# Substitutions in a minibinder against a PIN domain nuclease

The target was a PIN domain nuclease from Alphaproteobacteria, a component of a toxin-antitoxin system.

Target sequence: MKYVLDASAVLALLNGEAGAEHVIDKLTDAGMSTVNAIEVSSKLIDKGMTPELAWEALDLLEIPLHDLDVALARAAAALRNPTKSRGLSLADRACLALADREGAPALTADRNWADLDLPCPVEFIR

Starting binder: GLKLKFDFEGDLPGDENTYSFHDFLRSATEILSDPGSDPELIAETRDHLRQLKVQFREYRARKRARDAAQ

Structure prediction before any mutation:
């Protein structure tokens, strides 16, 4: 796995936002946390999809999903202090923890991640 | 239903039945998210997404083969 996607990167692809082409170029070597999958599905439901349709849209991309195990949960919890000034969510920290564990950059559309003391590289899709 | 052809890298002609991958996803997401979409339109969109899934899987296989070859 060469990239770990956060929810904003996946949503940019599904919604056709700026940077979608960057995300599709990297999909064959990308994975994501199940916590981020919850966030993607939740955002699509908020827009009006049924839960079934929201999950089907995500599943179409066939992104390998990685469970939040205890080790990953502890790593994400430890990221609270370096991320709280910018309000990074639980899902954002799960993404960063997975990226660190995999030795891969996290791919995001969220510029709030910029200039934080993070355990992995961050690549912005736009 | 109608058979669609999806362009993943922008290398196909933009004719009447060929759709950009991410443009189609945006349109499908809008349809599936709109409470005003009727059930027939939703069913048609889901069929088109199933076609996309098959073609996307084939595209990924071709890309992996090209990348392995150089």
């Amino acid at each position: 796995m060469k990239y770990v996607l956060d929810a904003s990167a996946v949503l940019a692809l599904l919604n056709g936002e700026a940077g979608a082409e960057h995300v599709i170029d990297k999909l064959t070597d990308a994975g994501m946390s199940t916590v981020n999958a919850i966030e993607v599905s939740s955002k699509l439901i908020d827009k009006g999809m049924t839960p079934e349709l929201a999950w089907e849209a995500l599943d179409l991309l066939e992104i390998p999903l990685h469970d939040l195990d205890v080790a990953l949960a502890r790593a994400a919890a430890a990221l609270r202090n370096p991320t709280k000034s910018r309000g990074l969510s639980l899902a954002d920290r799960a993404c960063l923890a997975l990226a660190d564990r995999e030795g891969a950059p996290a791919l995001t559309a969220d510029r709030n991640w910029a200039d934080l003391d993070l355990p992995c590289p961050v690549e912005f899709i736009r | 239903g109608l058979k669609l052809k999806f362009d993943f890298e922008g290398d196909l002609p933009g004719d009447e039945n060929t759709y950009s991958f991410h443009d189609f996803l945006r349109s499908a997401t809008e349809i599936l998210s709109d409470p005003g979409s009727d059930p027939e339109l939703i069913a048609e969109t889901r069929d088109h997404l199933r076609q996309l899934k098959v073609q996307f899987r084939e595209y990924r296989a071709r890309k992996r083969a090209r990348d392995a070859a150089q």

All structures and effects on binding were predicted by computer, and none was measured.

## 1. R26->N + K53->V

In the binder's first helix, R26 lay against target N15 and G16. In its second, K53 formed a salt bridge with target D59 and touched L60 and E62. The mutant gave a predicted loss and was discarded. It could not be placed reliably on the target. Removing positive charge beside an acidic surface may have hurt, though neither substitution was tested alone.

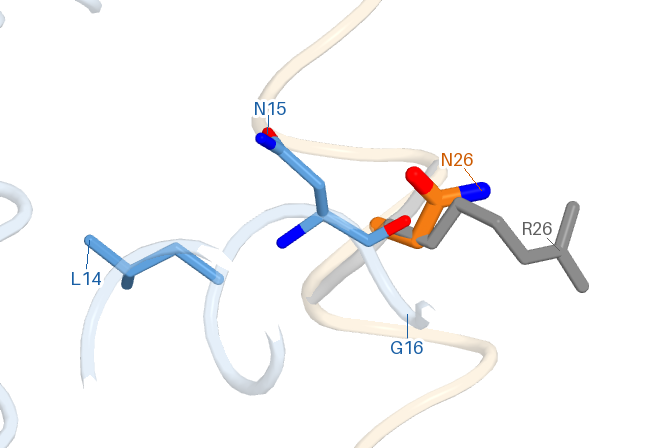
R26->N near target L14, N15 and G16, with the old side chain gray, the new one orange and target residues blue. Here and below, any dashes link polar atoms that lie close in one sampled model; the text goes by what most predictions agree on, which may be fewer bonds.

## 2. F56->A + R60->K

On helix 2, F56 contacted target L27 and L61, while R60 touched target T28, hydrogen-bonded to the L61 backbone and paired with E62. A predicted loss left the parent sequence in place. The binding geometry was uncertain, but alanine probably could not cover the leucines as the aromatic ring had.

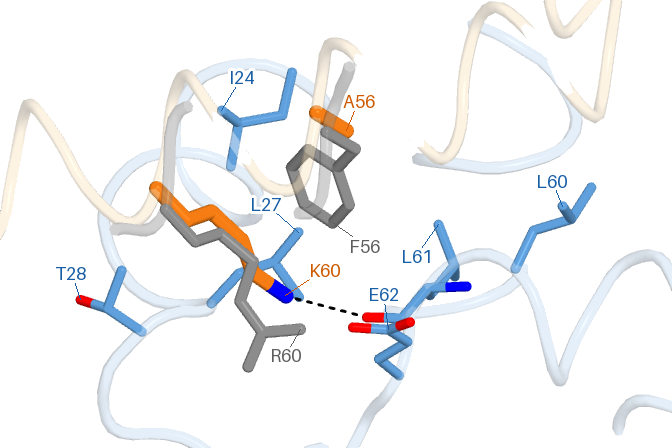
F56->A + R60->K beside target L27, T28, L61 and E62.

## 3. T29->M + R46->Y

Binder T29 hydrogen-bonded to the backbone of target L14 and touched target M49. Binder R46 formed salt bridges with target E52 and E56 and rested on L53. Predicted binding was about the same, so the parent sequence stayed. Methionine contacted target M49 and A57, while tyrosine kept L53 and hydrogen-bonded to E56. New packing may have offset the lost polar interactions.

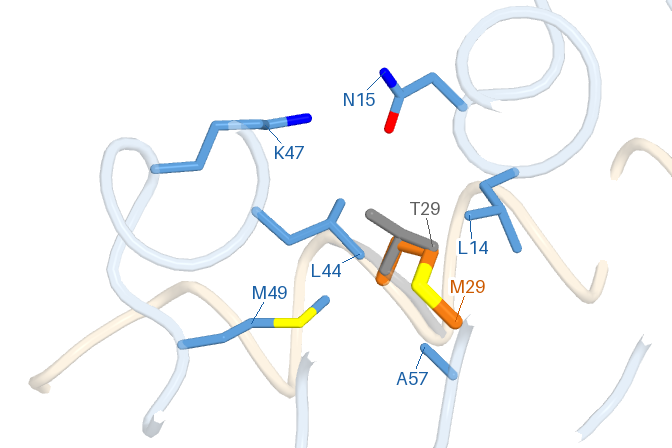
T29->M among target L14, M49 and A57.

## 4. L49->I + R60->Y

Binder L49 sat against target L60, and binder R60 engaged target T28, L61 and E62. This pair was dropped after a predicted loss. No dependable structure emerged. Isoleucine's branching near the backbone or tyrosine's uncharged bulk could each have disturbed the fit of helix 2.

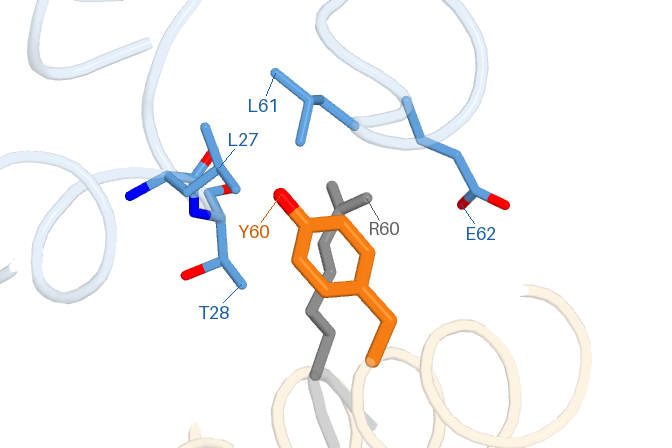
R60->Y near target L27, T28, L61 and E62.

## 5. R60->P

This substitution changed only the arginine reaching target T28, L61 and E62. The result was a predicted loss, and the parent sequence was retained. Although the complex was too uncertain to interpret, proline lacks a backbone amide hydrogen and probably disrupted helix 2, besides removing arginine's polar contacts.

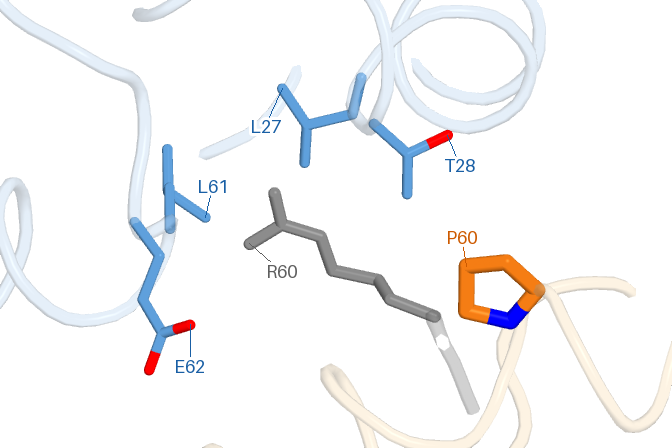
R60->P beside target L27, T28, L61 and E62.

## 6. R46->I + R60->N

Both binder arginines made salt bridges, R46 with target E52 and E56, and R60 with target E62. Little changed in predicted binding, and the mutant was not kept. Isoleucine still touched target L53, and asparagine target T28. The salt bridges therefore seemed dispensable, unless one substitution compensated for the other.

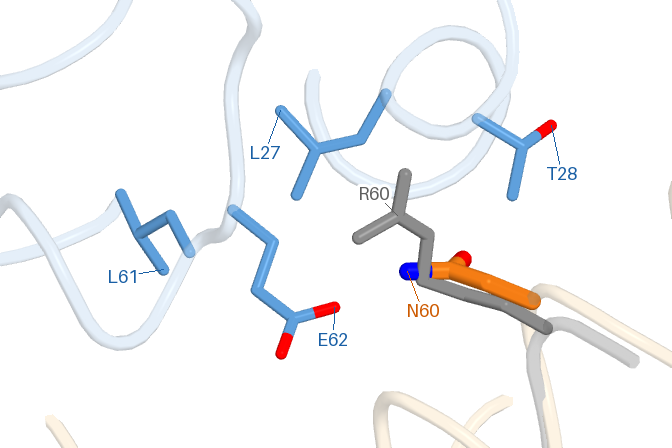
R60->N with target L27, T28, L61 and E62.

## 7. F21->E

The ring of F21, on binder helix 1, rested against target L13 and I24. Glutamate brought a predicted loss and was rejected. No trustworthy placement was found, plausibly because a carboxylate is costly to bury against hydrophobic side chains.

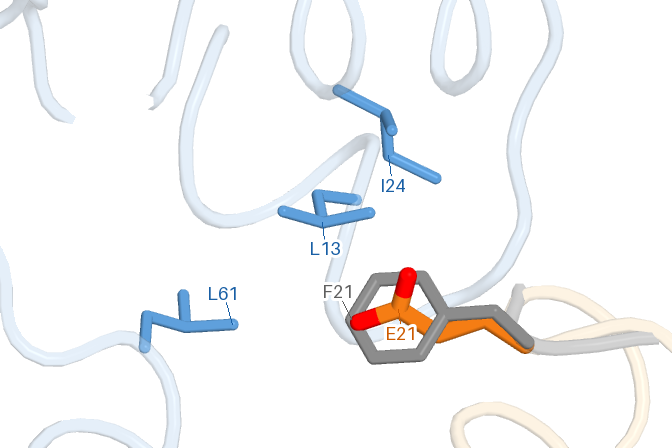
F21->E near target L13, I24 and L61.

## 8. R60->K

Binder R60, which touched target T28, the L61 backbone and E62, was replaced by lysine alone. This produced a predicted gain, and the mutant became the parent sequence. K60 kept the T28 contact and hydrogen-bonded to the backbones of target L61 and E62, without the salt bridge. Its compact amino group may have suited those carbonyls better. In hindsight, F56->A was the likely cause of the loss in mutant 2.

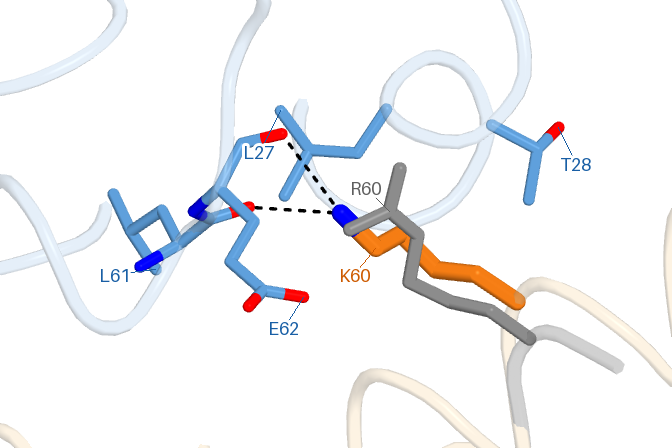
R60->K beside target L27, T28, L61 and E62.

## 9. L49->M + K53->R

A helical turn apart, binder L49 and K53 both touched target L60, and K53 also contacted target E62 and paired with D59. The predicted gain was large, and both substitutions were carried forward. R53 formed salt bridges with both D59 and E62, while the new methionine only grazed target E56, A57 and L60. Binder K60 lost its bond to the E62 backbone. Broader charge pairing or methionine's flexibility might have helped, but their contributions were not separated.

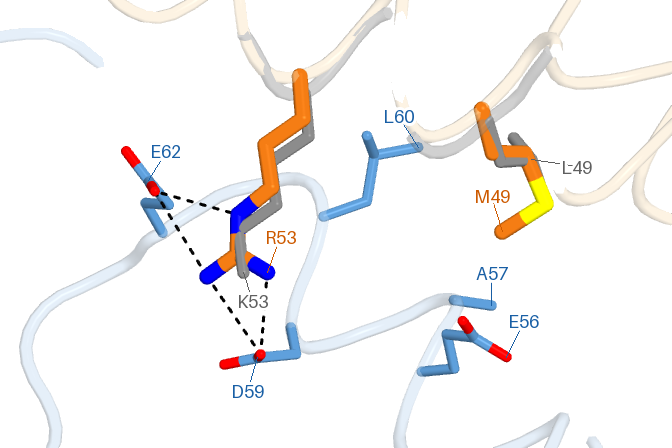
L49->M + K53->R facing target E56, A57, D59, L60 and E62.

## 10. L52->Y

L52, on binder helix 2, also leaned on target L60. Tyrosine was roughly neutral in the prediction and was not adopted. It preserved that contact, and binder F21 and L25 gained hydrophobic contacts, but R53 lost its bridge to target D59, among other shifts. These changes may have cancelled out.

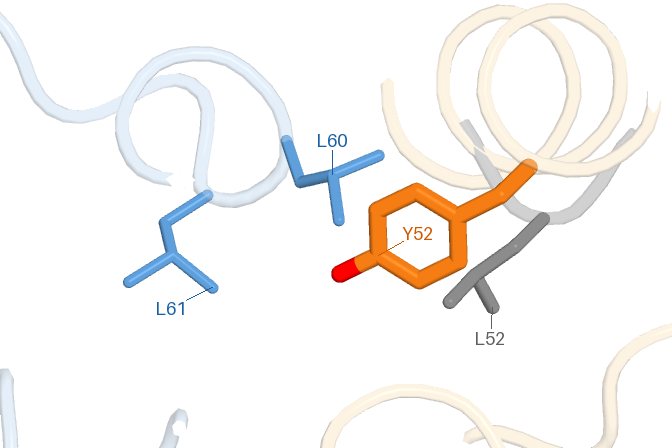
L52->Y next to target L60 and L61.

## 11. L25->Y + R53->L

Binder L25 nestled against target L13 and L14, while R53 paired with target D59 and E62. A large predicted loss followed, so the parent sequence stood. With no reliable structure, the cause remained open: tyrosine may have crowded a leucine-lined site, and leucine could not pair with the acids.

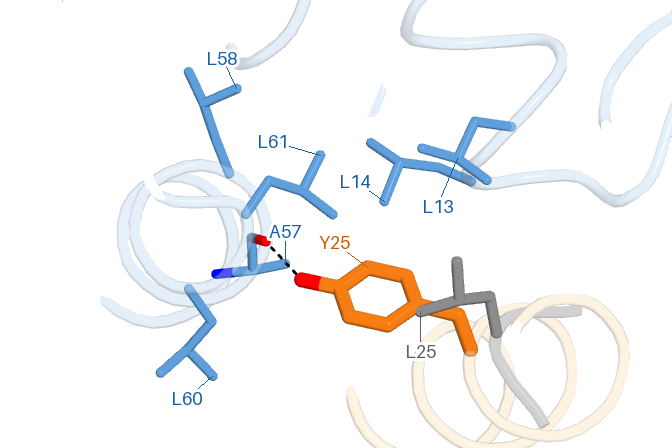
L25->Y among target L13, L14, L60 and L61.

## 12. F21->P + R53->K

In the parent sequence, F21 touched target I24, and R53 bridged target D59 and E62. The mutant showed a predicted gain and became the new parent sequence. P21 barely reached I24, and the restored K53 paired with D59 while touching target L60 and E62. Binder H22 gained a hydrogen bond to target E21, and binder F56 and K60 reached target L60 and L27, respectively. Proline is often tolerated near a helix's start and may have let the binder settle differently, although the local contacts did not explain the gain.

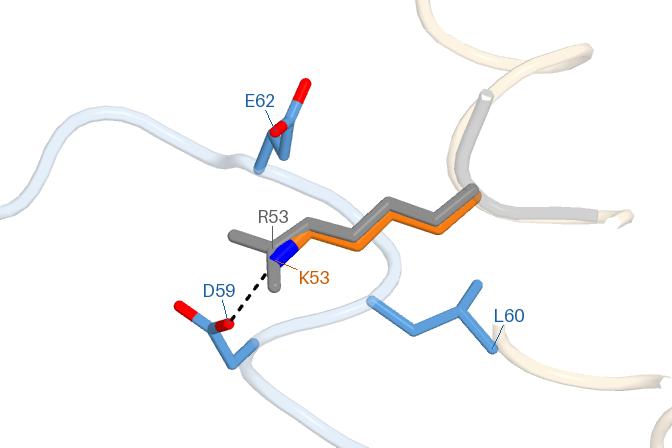
R53->K near target D59, L60 and E62.

## 13. L25->H + R64->S

Binder L25 now contacted target L13, L14 and L60, and R64, late in helix 2, hydrogen-bonded to the backbone of target T28. The pair was discarded after a large predicted loss. Its contacts could not be assigned with confidence. Polar histidine probably suited the leucine patch poorly, echoing mutant 11, though both mutants carried a second substitution.

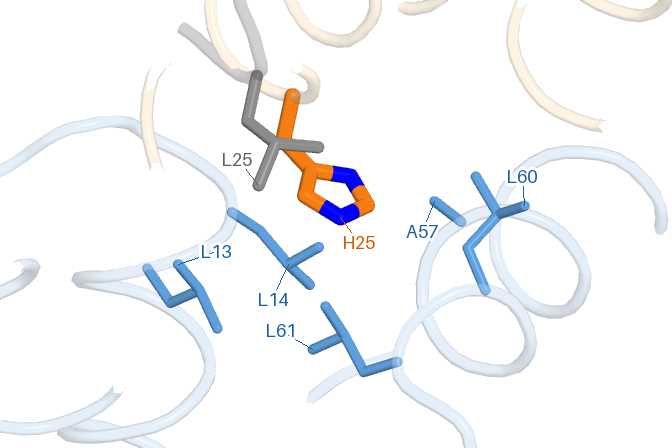
L25->H among target L13, L14, L60 and L61.

## 14. K53->N + K60->Y

Binder K53 paired with target D59, while K60 touched target L27 and T28 and bonded to the L61 and E62 backbones. Replacing both caused a large predicted loss, and the lysines stayed. N53 hydrogen-bonded to target E62 and the L60 backbone but lacked the salt bridge. Y60 lay against target D25 and T28 without lysine's backbone bonds. Helix 1 also lost contacts with target L14 and E21. Together, these losses apparently outweighed new contacts at target L53 and E56.

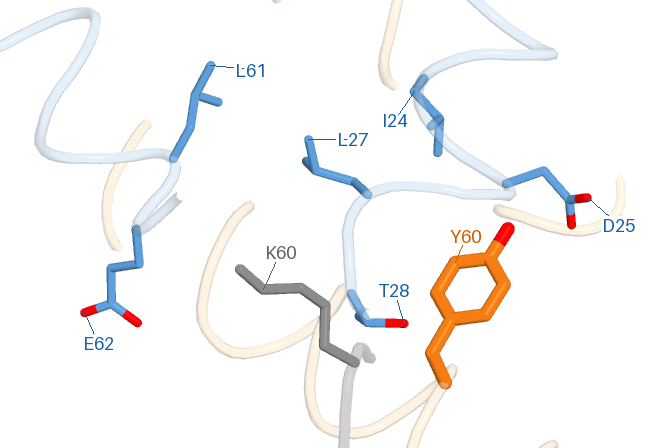
K60->Y near target D25, L27, T28, L61 and E62.

## 15. R57->H

On binder helix 2, R57 formed a salt bridge with target E62. The prediction was essentially unchanged, so arginine remained. Histidine hydrogen-bonded to the same glutamate, suggesting that a polar partner was sufficient here.

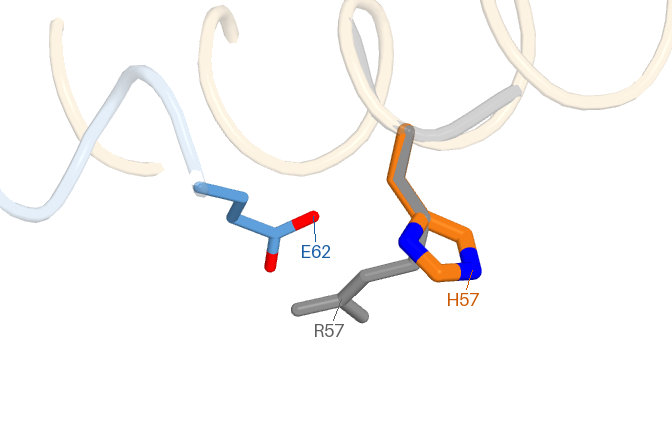
R57->H beside target E62.

## 16. H22->K + Y59->W

Binder H22 touched target A20 and hydrogen-bonded to E21, and binder Y59 rested on target I24. There was no appreciable predicted gain or loss, and neither substitution was kept. K22 formed a salt bridge with target E21 and W59 added a contact with target T28, but binder K63 lost its bridge to target D25, perhaps balancing the exchange.

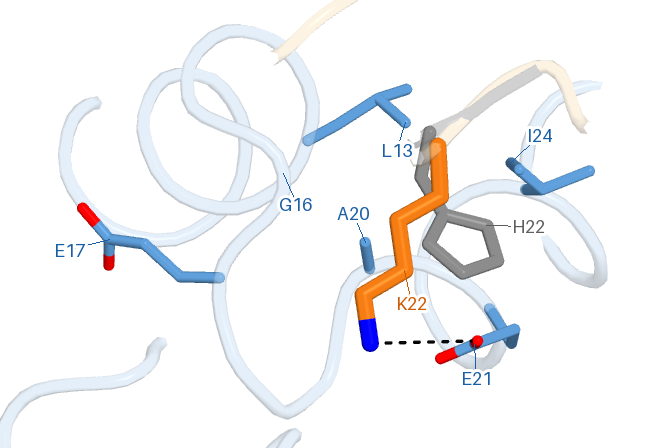
H22->K near target G16, A20 and E21.

## What the predictions favored

The best design was mutant 12, which carried F21->P + L49->M + R60->K and showed a large predicted gain over the start.

Final binder: GLKLKFDFEGDLPGDENTYSPHDFLRSATEILSDPGSDPELIAETRDHMRQLKVQFREYKARKRARDAAQ

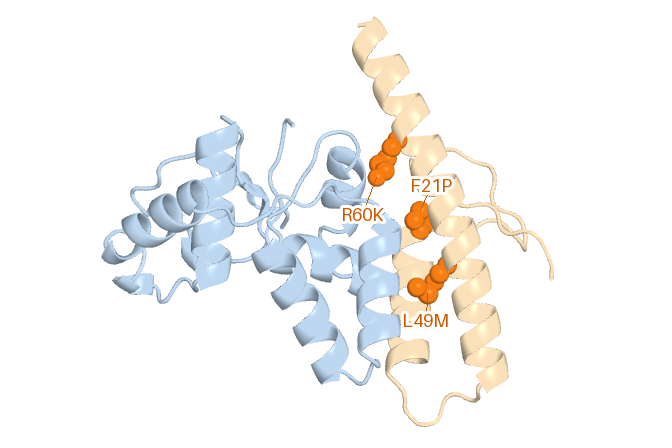
The final complex, with the target pale blue, the binder pale orange and side chains that differ from the start as orange spheres.

The predictions favored a hydrophobic center. Binder L25 met target L13, L14 and L60, binder F56 covered target I24, L27, L60 and L61, and binder M49 and L52 adjoined target L60. An aliphatic side chain seemed preferable at position 25 and a large nonpolar one at 56, whereas 52 also accepted tyrosine.

Around this center, the favored designs had lysine or arginine at binder position 53, facing target D59, and lysine at 60, bonding to the target backbone around L61. Binder positions 22, 29, 46, 57 and 59 tolerated the alternatives tried, mostly in pairs, and 21 accepted proline.

The predictions argued against glutamate at binder position 21, proline at 60 and alanine at 56. Less certainly, because they appeared only in paired substitutions, they also disfavored polar rings at 25, uncharged residues at 53 and tyrosine at 60.